The target is a bacterial four-helix bundle protein of the ClbS/DfsB family: MVLQEIIDDIHALKEDLESYERKYGVLSETFYESYINGEAPEDENWVLDWSDWAGAYKIWLRRQEQYRETIS

The starting binder is a nanobody, numbered sequentially along its chain: EVQLVESGGGLVQPGGSLRLSCAASGFTFEGYWMYWVRQAPGKGLEWVSEIDSEDGETKYPQSVRGRFTISRDNAKNTLYLQMNSLRPEDTAVYYCAKPRFKSSRSYYGRTPSVRGQGTLVTVSS

Predicted structure:
Amino acid sequence: MVLQEIIDDIHALKEDLESYERKYGVLSETFYESYINGEAPEDENWVLDWSDWAGAYKIWLRRQEQYRETIS
Amino acid sequence: EVQLVESGGGLVQPGGSLRLSCAASGFTFEGYWMYWVRQAPGKGLEWVSEIDSEDGETKYPQSVRGRFTISRDNAKNTLYLQMNSLRPEDTAVYYCAKPRFKSSRSYYGRTPSVRGQGTLVTVSS
Repeated sequence: MVLQEIIDDIHALKEDLESYERKYGVLSETFYESYINGEAPEDENWVLDWSDWAGAYKIWLRRQEQYRETIS
Repeated sequence: EVQLVESGGGLVQPGGSLRLSCAASGFTFEGYWMYWVRQAPGKGLEWVSEIDSEDGETKYPQSVRGRFTISRDNAKNTLYLQMNSLRPEDTAVYYCAKPRFKSSRSYYGRTPSVRGQGTLVTVSS
């Protein structure tokens, strides 16, 4: 990816992560620890949000790593 | 129409093995990282594994690490879960899932997230 594409993705993903954080009342890092440990929400209505939130967080971390590699 | 169809579930004895398949259609499969999740009767959804679309990295929770292996075949639009050393607590409906985000270099965008109808795995003597 070129640097501007990486930056654009970081910003777009952050908007999505903040939306989930407001909706569910927990920060994405805390949620992701629960997700990767195999914990799940009690309410099945969260099913696709749960997977999407975890995916968005992992991609956001990867884009941040890609950013650091690109500017080094 | 985006579709995910799981198969390969069944009844198996403790210590046995099963291989689940997920046939994907209606989207650019290779551009999306994919998940397996499961739900035991009366329990919440549990993340089981994921496979990255960009570097092929796989991740597992401790409950299945060393026993389960996720893989994908992009030419066949198919996701797999090899389950070995099965235990009664692995009894669940298993789902494959497509995330909302495409993570490929050429396109970042939002599409509806999807999971399949699931395939039942029962581990019992």

The site is mostly helical. The target's small G55 and A56 sit beside I59, forming a patch covered by the binder's W33 (CDR1) and F101 (CDR3). Acidic residues in CDR2 pair with the target's basic K58, R62 and R63, while CDR3 reaches the target's acidic D9, D16 and D52.

All structures and binding effects here are predictions, not measurements, and may be mistaken. Each trial mutates the parent, the best design so far.

## Trial 1: E57D/F101P

E57D/F101P reduces predicted binding. In the parent, E57 in CDR2 only grazes target K58, while F101 rests against target D16, D52 and A56. Proline removes that aromatic ring and constrains the backbone, a plausible cause, but the variant has no reliable modelled placement and either mutation could be responsible.

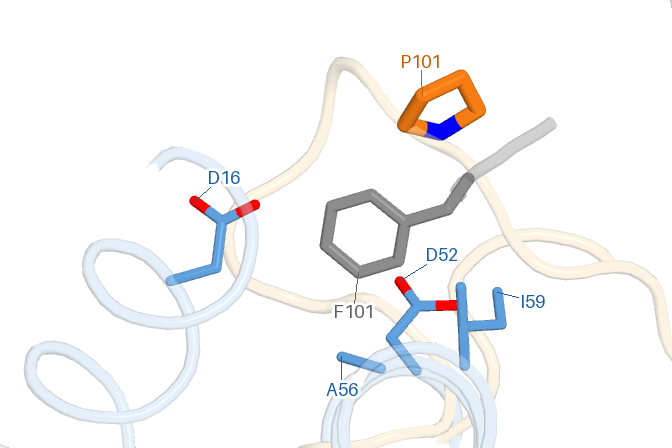
F101P overlaid on the parent's pose near target D16, D52, A56 and I59, with the old side chain gray, the new orange and target residues blue. Here and below, any dashes link polar atoms that lie close in one sampled model; only those that persist from model to model count as bonds in the text.

## Trial 2: W33F/R105D

With W33F/R105D, predicted binding is essentially unchanged. The smaller ring at 33 keeps target G55 but loses K58 and I59. In CDR3, D105 gains a salt bridge to target R62 and a hydrogen bond to Q66, while binder E54 loses its bridge to target R63. Gains and losses may cancel.

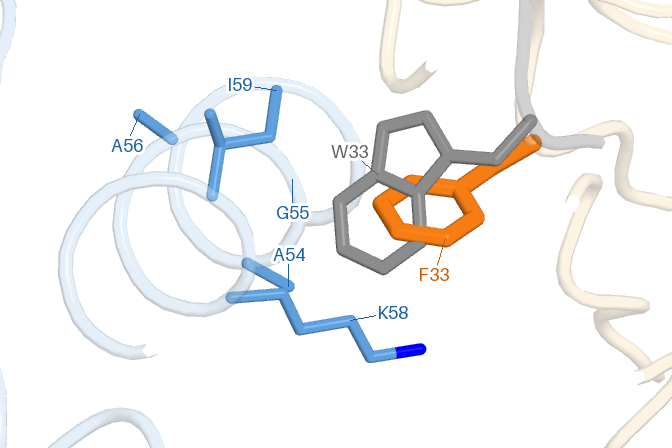
W33F beside target G55, K58 and I59.

## Trial 3: P112D

P112D makes little difference to predicted binding. Neither residue at this CDR3 position holds a steady target contact, and a new salt bridge from binder D55 to target R62 brings no evident benefit.

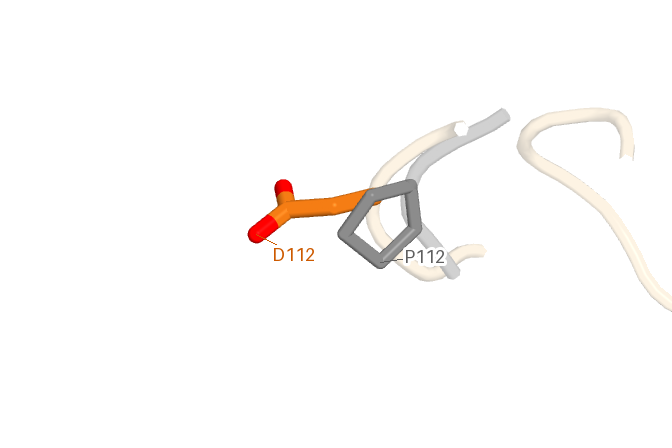
P112D, with no target residue near enough to draw.

## Trial 4: F101W

F101W is about as likely to bind as the parent, by the model. The larger ring keeps target A56 and trades D16 and D52 for I59, so the patch seems to accept extra bulk without rewarding it.

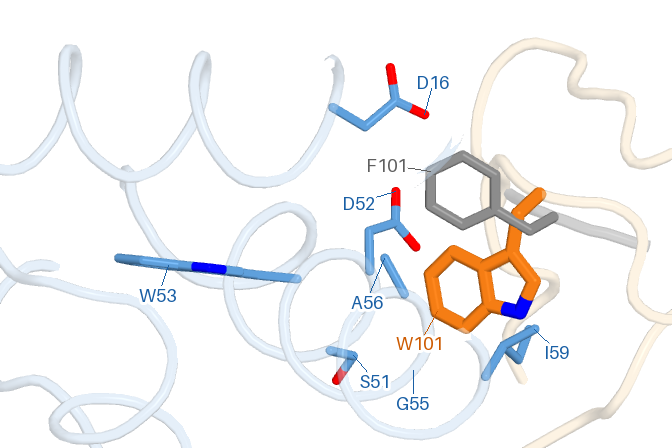
F101W among target D16, D52, A56 and I59.

## Trial 5: K98E/S113G

Predicted binding holds steady with K98E/S113G, both in CDR3. Position 98 has no lasting contact either way, and glycine gives up serine's faint touch on target L48 and D52. Elsewhere, new polar links, including binder R100 to target D49, may offset packing lost by binder S103 and Y108.

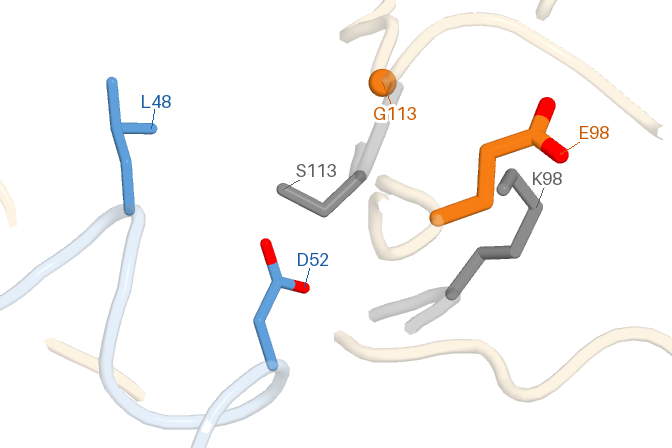
K98E/S113G, with target L48 and D52.

## Trial 6: W33L/R105Y

W33L/R105Y leaves predicted binding about the same. Leucine loses tryptophan's contacts with target G55, K58 and I59, and Y105 only brushes target R63. New packing by binder W47 and K59, against target A40 and I36 respectively, may compensate.

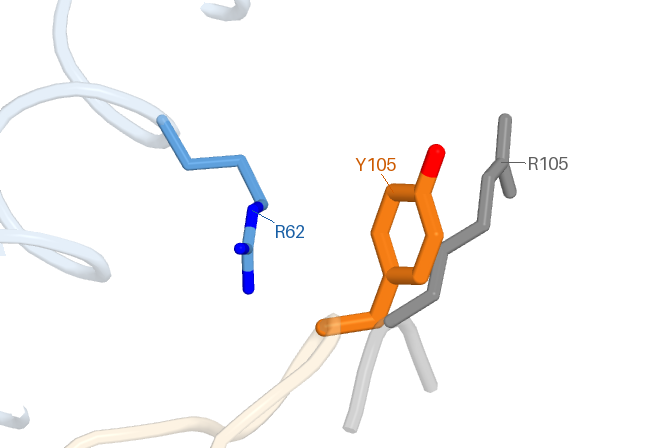
R105Y near target R62, with the parent overlaid on the variant's pose.

## Trial 7: W33N/Y35Q

W33N/Y35Q makes the nanobody less likely to bind, by the model. Both CDR1 aromatics become polar amides, and no dependable complex emerges. In the parent, Y35 lies against target S51 and hydrogen-bonds to its backbone. Since position 33 has tolerated smaller residues, losing Y35 is suspect, though polarity at 33 could also be the cost.

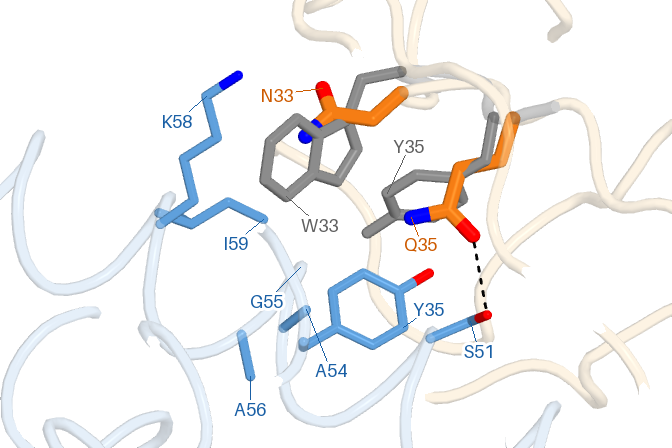
W33N/Y35Q near target S51, G55, K58 and I59.

## Trial 8: W33L/E54D

For W33L/E54D, predicted binding is roughly unchanged. L33 just reaches target K58, and the shorter D54 drops the salt bridges to target R62 and R63. That loss is tolerated here, perhaps because the negative charge remains or because binder K59 gains packing against target Y35 and I36.

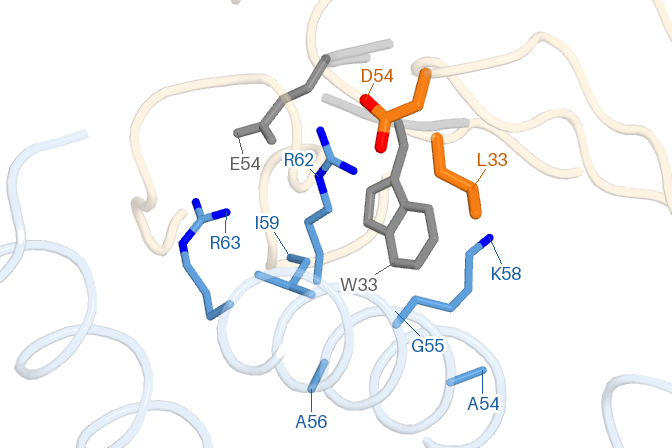
W33L/E54D with target G55, K58, I59, R62 and R63.

## Trial 9: F101I

F101I has no clear effect on predicted binding. Isoleucine loses target D16 but still covers D52 and A56, suggesting that a hydrophobic side chain can serve here without being aromatic.

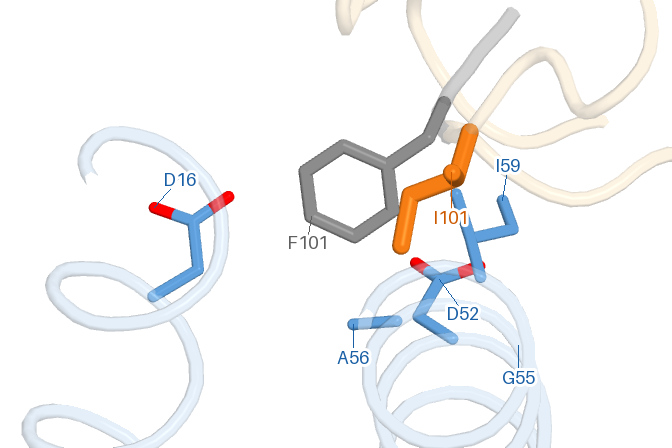
F101I beside target D16, D52 and A56.

## Trial 10: F101L/S103A

The model rates F101L/S103A about level with the parent. L101 keeps only target A56. In CDR3, A103 loses serine's contact with target I59 but retains the hydrogen bond to R63, which uses the binder's backbone and needs no hydroxyl.

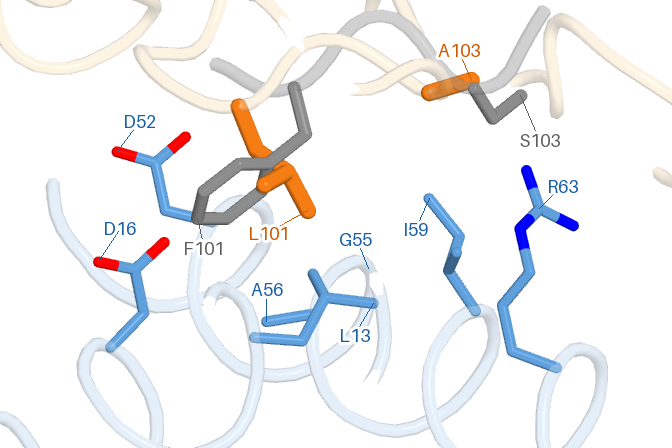
F101L/S103A with target D52, A56, I59 and R63.

## Trial 11: K59W

After K59W in CDR2, predicted binding is much the same. Lysine skims target Y32, I36 and K58, whereas tryptophan settles against I36 and K58. The contacts do not explain why this closer fit earns nothing.

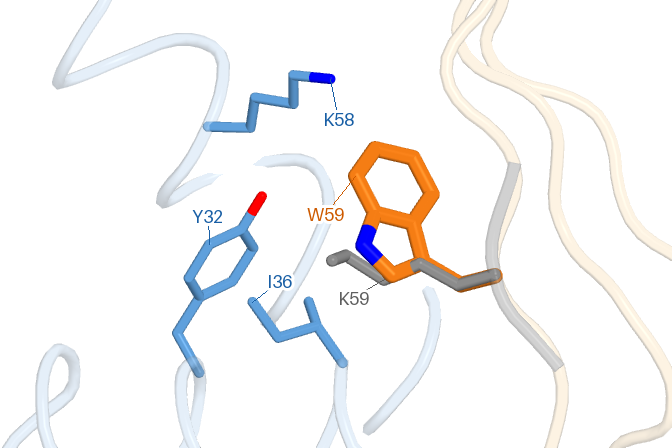
K59W near target Y32, I36 and K58, with the parent overlaid on the variant's pose.

## Trial 12: E57Y/P99L

Predicted binding is reduced by E57Y/P99L. The parent's E57 and P99 (CDR3) make only glancing contact with target K58 and D52 respectively, and the variant cannot be placed with confidence. Removing an acid near the basic patch or crowding CDR3 might be responsible.

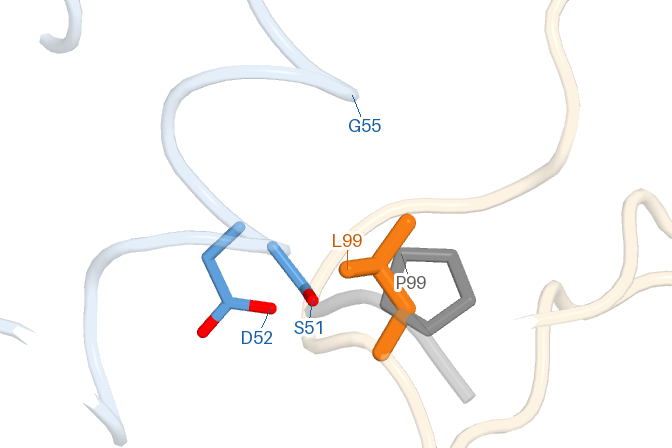
P99L near target S51, D52 and G55.

## Trial 13: W33F/R100G

W33F/R100G greatly improves predicted binding and becomes the new parent. F33 keeps target I59 but loses G55 and K58. G100 gives up arginine's packing against target D52 while preserving the backbone hydrogen bond. Binder D55 now bridges to target R62 and the backbone of Y107 bonds to target R63, although binder K59 comes close to the like-charged target K58.

W33F gave no gain alongside R105D, which points toward glycine, perhaps because its flexibility lets CDR3 settle better. R100G is never tested alone, however, so the credit belongs to the pair.

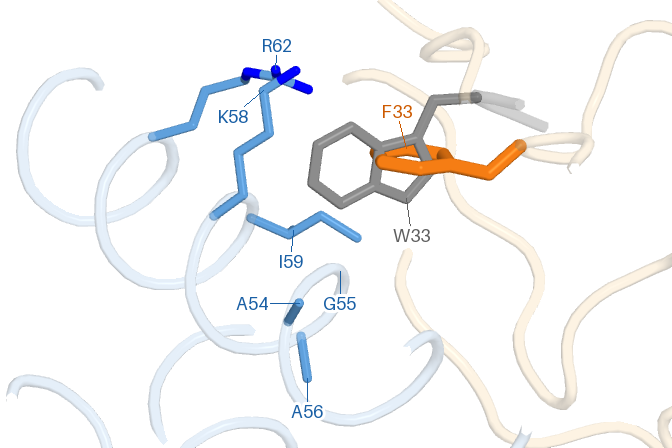
W33F with target G55, K58, I59 and R62.

## Trial 14: E54W/R105S

E54W/R105S sharply reduces predicted binding. Tryptophan lies across target K58, I59 and R62 but cannot replace glutamate's salt bridges to R62 and R63, and binder D52 also loses its bridge to R62. Position 105 stays peripheral. The likeliest reading is that this basic patch favors negative charge over added packing.

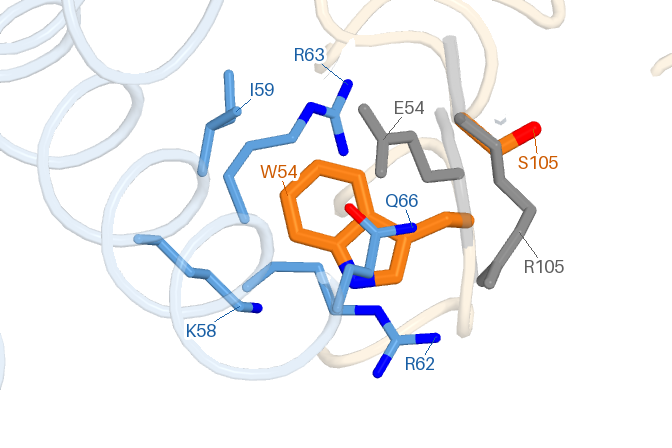
E54W/R105S near target K58, I59, R62, R63 and Q66.

## Trial 15: P99A

P99A is more likely to bind, by the model, and is carried forward. Alanine, like proline, scarcely reaches target D52. Binder F33 gains contact with target G55, while framework W47 loses its packing against target Y35. The benefit may be indirect: alanine frees the backbone next to G100 without the bulk of the leucine tried earlier.

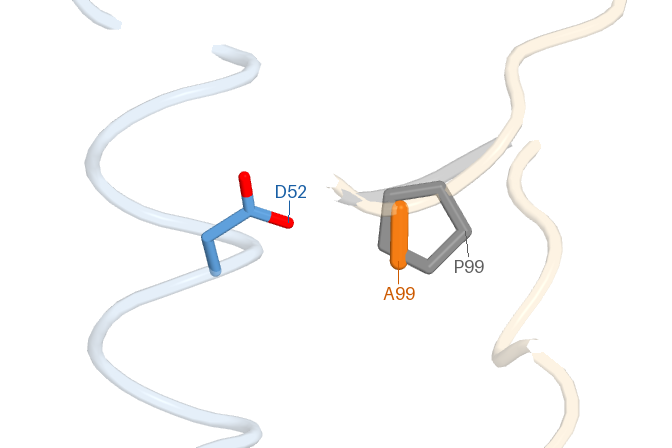
P99A beside target D52.

## Trial 16: K102R/Y107G

With K102R/Y107G in CDR3, predicted binding is improved, and both mutations join the parent. Position 102 has no stable target contact before or after. Y107 made backbone hydrogen bonds to target D9 and R63, whereas G107 only grazes these and M1. The contacts do not account for the gain, though a change in loop shape might.

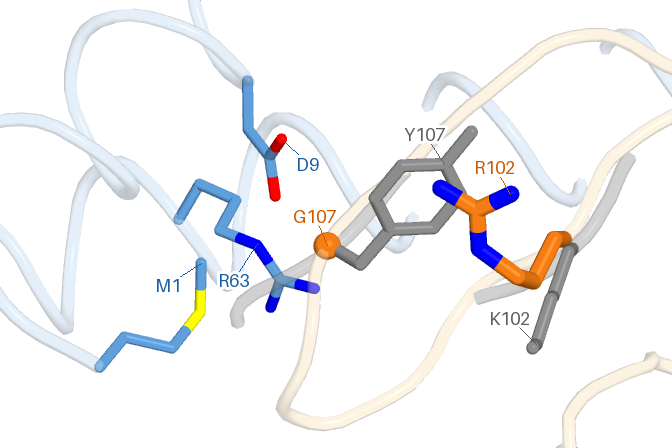
K102R/Y107G with target M1, D9 and R63.

## Trial 17: E54L/A97L

E54L/A97L is far less likely to bind, by the model. L54 still leans on target R62, but the salt bridges to R62 and R63 vanish, and binder D52 again loses its bridge to R62. Binder Y35 also loses a hydrogen bond to target D52. At the base of CDR3, L97 fits more closely against target L48, and binder E50 gains a bridge to target K58, without making up the difference. Lost charge at 54 is again the probable cause, though A97L may contribute.

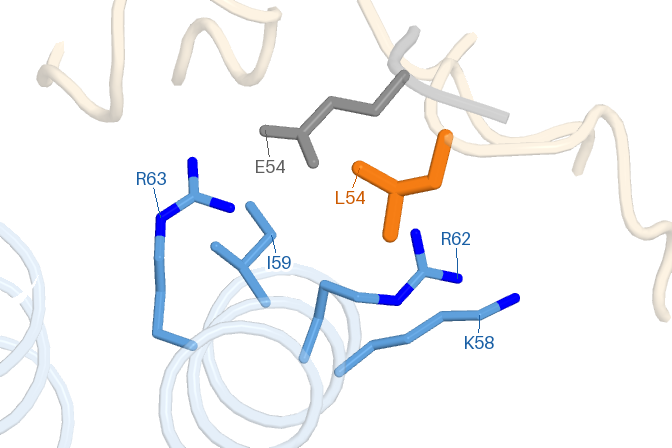
E54L near target K58, I59, R62 and R63.

## The best design

The best design carries W33F/P99A/R100G/K102R/Y107G, with a confidently modelled interface and predicted binding far above the start: EVQLVESGGGLVQPGGSLRLSCAASGFTFEGYFMYWVRQAPGKGLEWVSEIDSEDGETKYPQSVRGRFTISRDNAKNTLYLQMNSLRPEDTAVYYCAKAGFRSSRSGYGRTPSVRGQGTLVTVSS

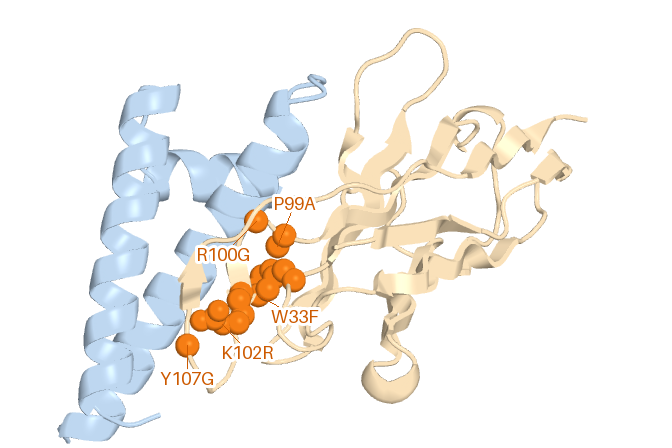
The final complex, with the target pale blue, the binder pale orange and side chains that differ from the start as orange spheres.

## What this target wants

The predictions favor an acidic CDR2 facing target K58, R62 and R63, supplied by binder D52, E54, D55 and E57. Position 54 looks especially sensitive. Aspartate is tolerated in the starting background, but both later variants with a hydrophobic residue there fall steeply, each alongside a second mutation.

Over target G55 and I59, the model favors hydrophobic side chains at binder positions 33 and 101, with some latitude in size. Nearby, binder Y35 offers both a ring and hydrogen bonds to target S51 and D52. Binder Y108 and R110 cover the helix around target D16, and framework L45 and R115 meet target E44, although no trial tests these four binder positions.

In CDR3, every predicted improvement includes a smaller residue: alanine at 99, or glycine at 100 or 107. These may help the loop present its backbone to target D52 and R63. The predictions argue against removing the acid at 54 and, more tentatively, against proline at 101, polar amides at 33 and 35 together, or combined bulk at 57 and 99.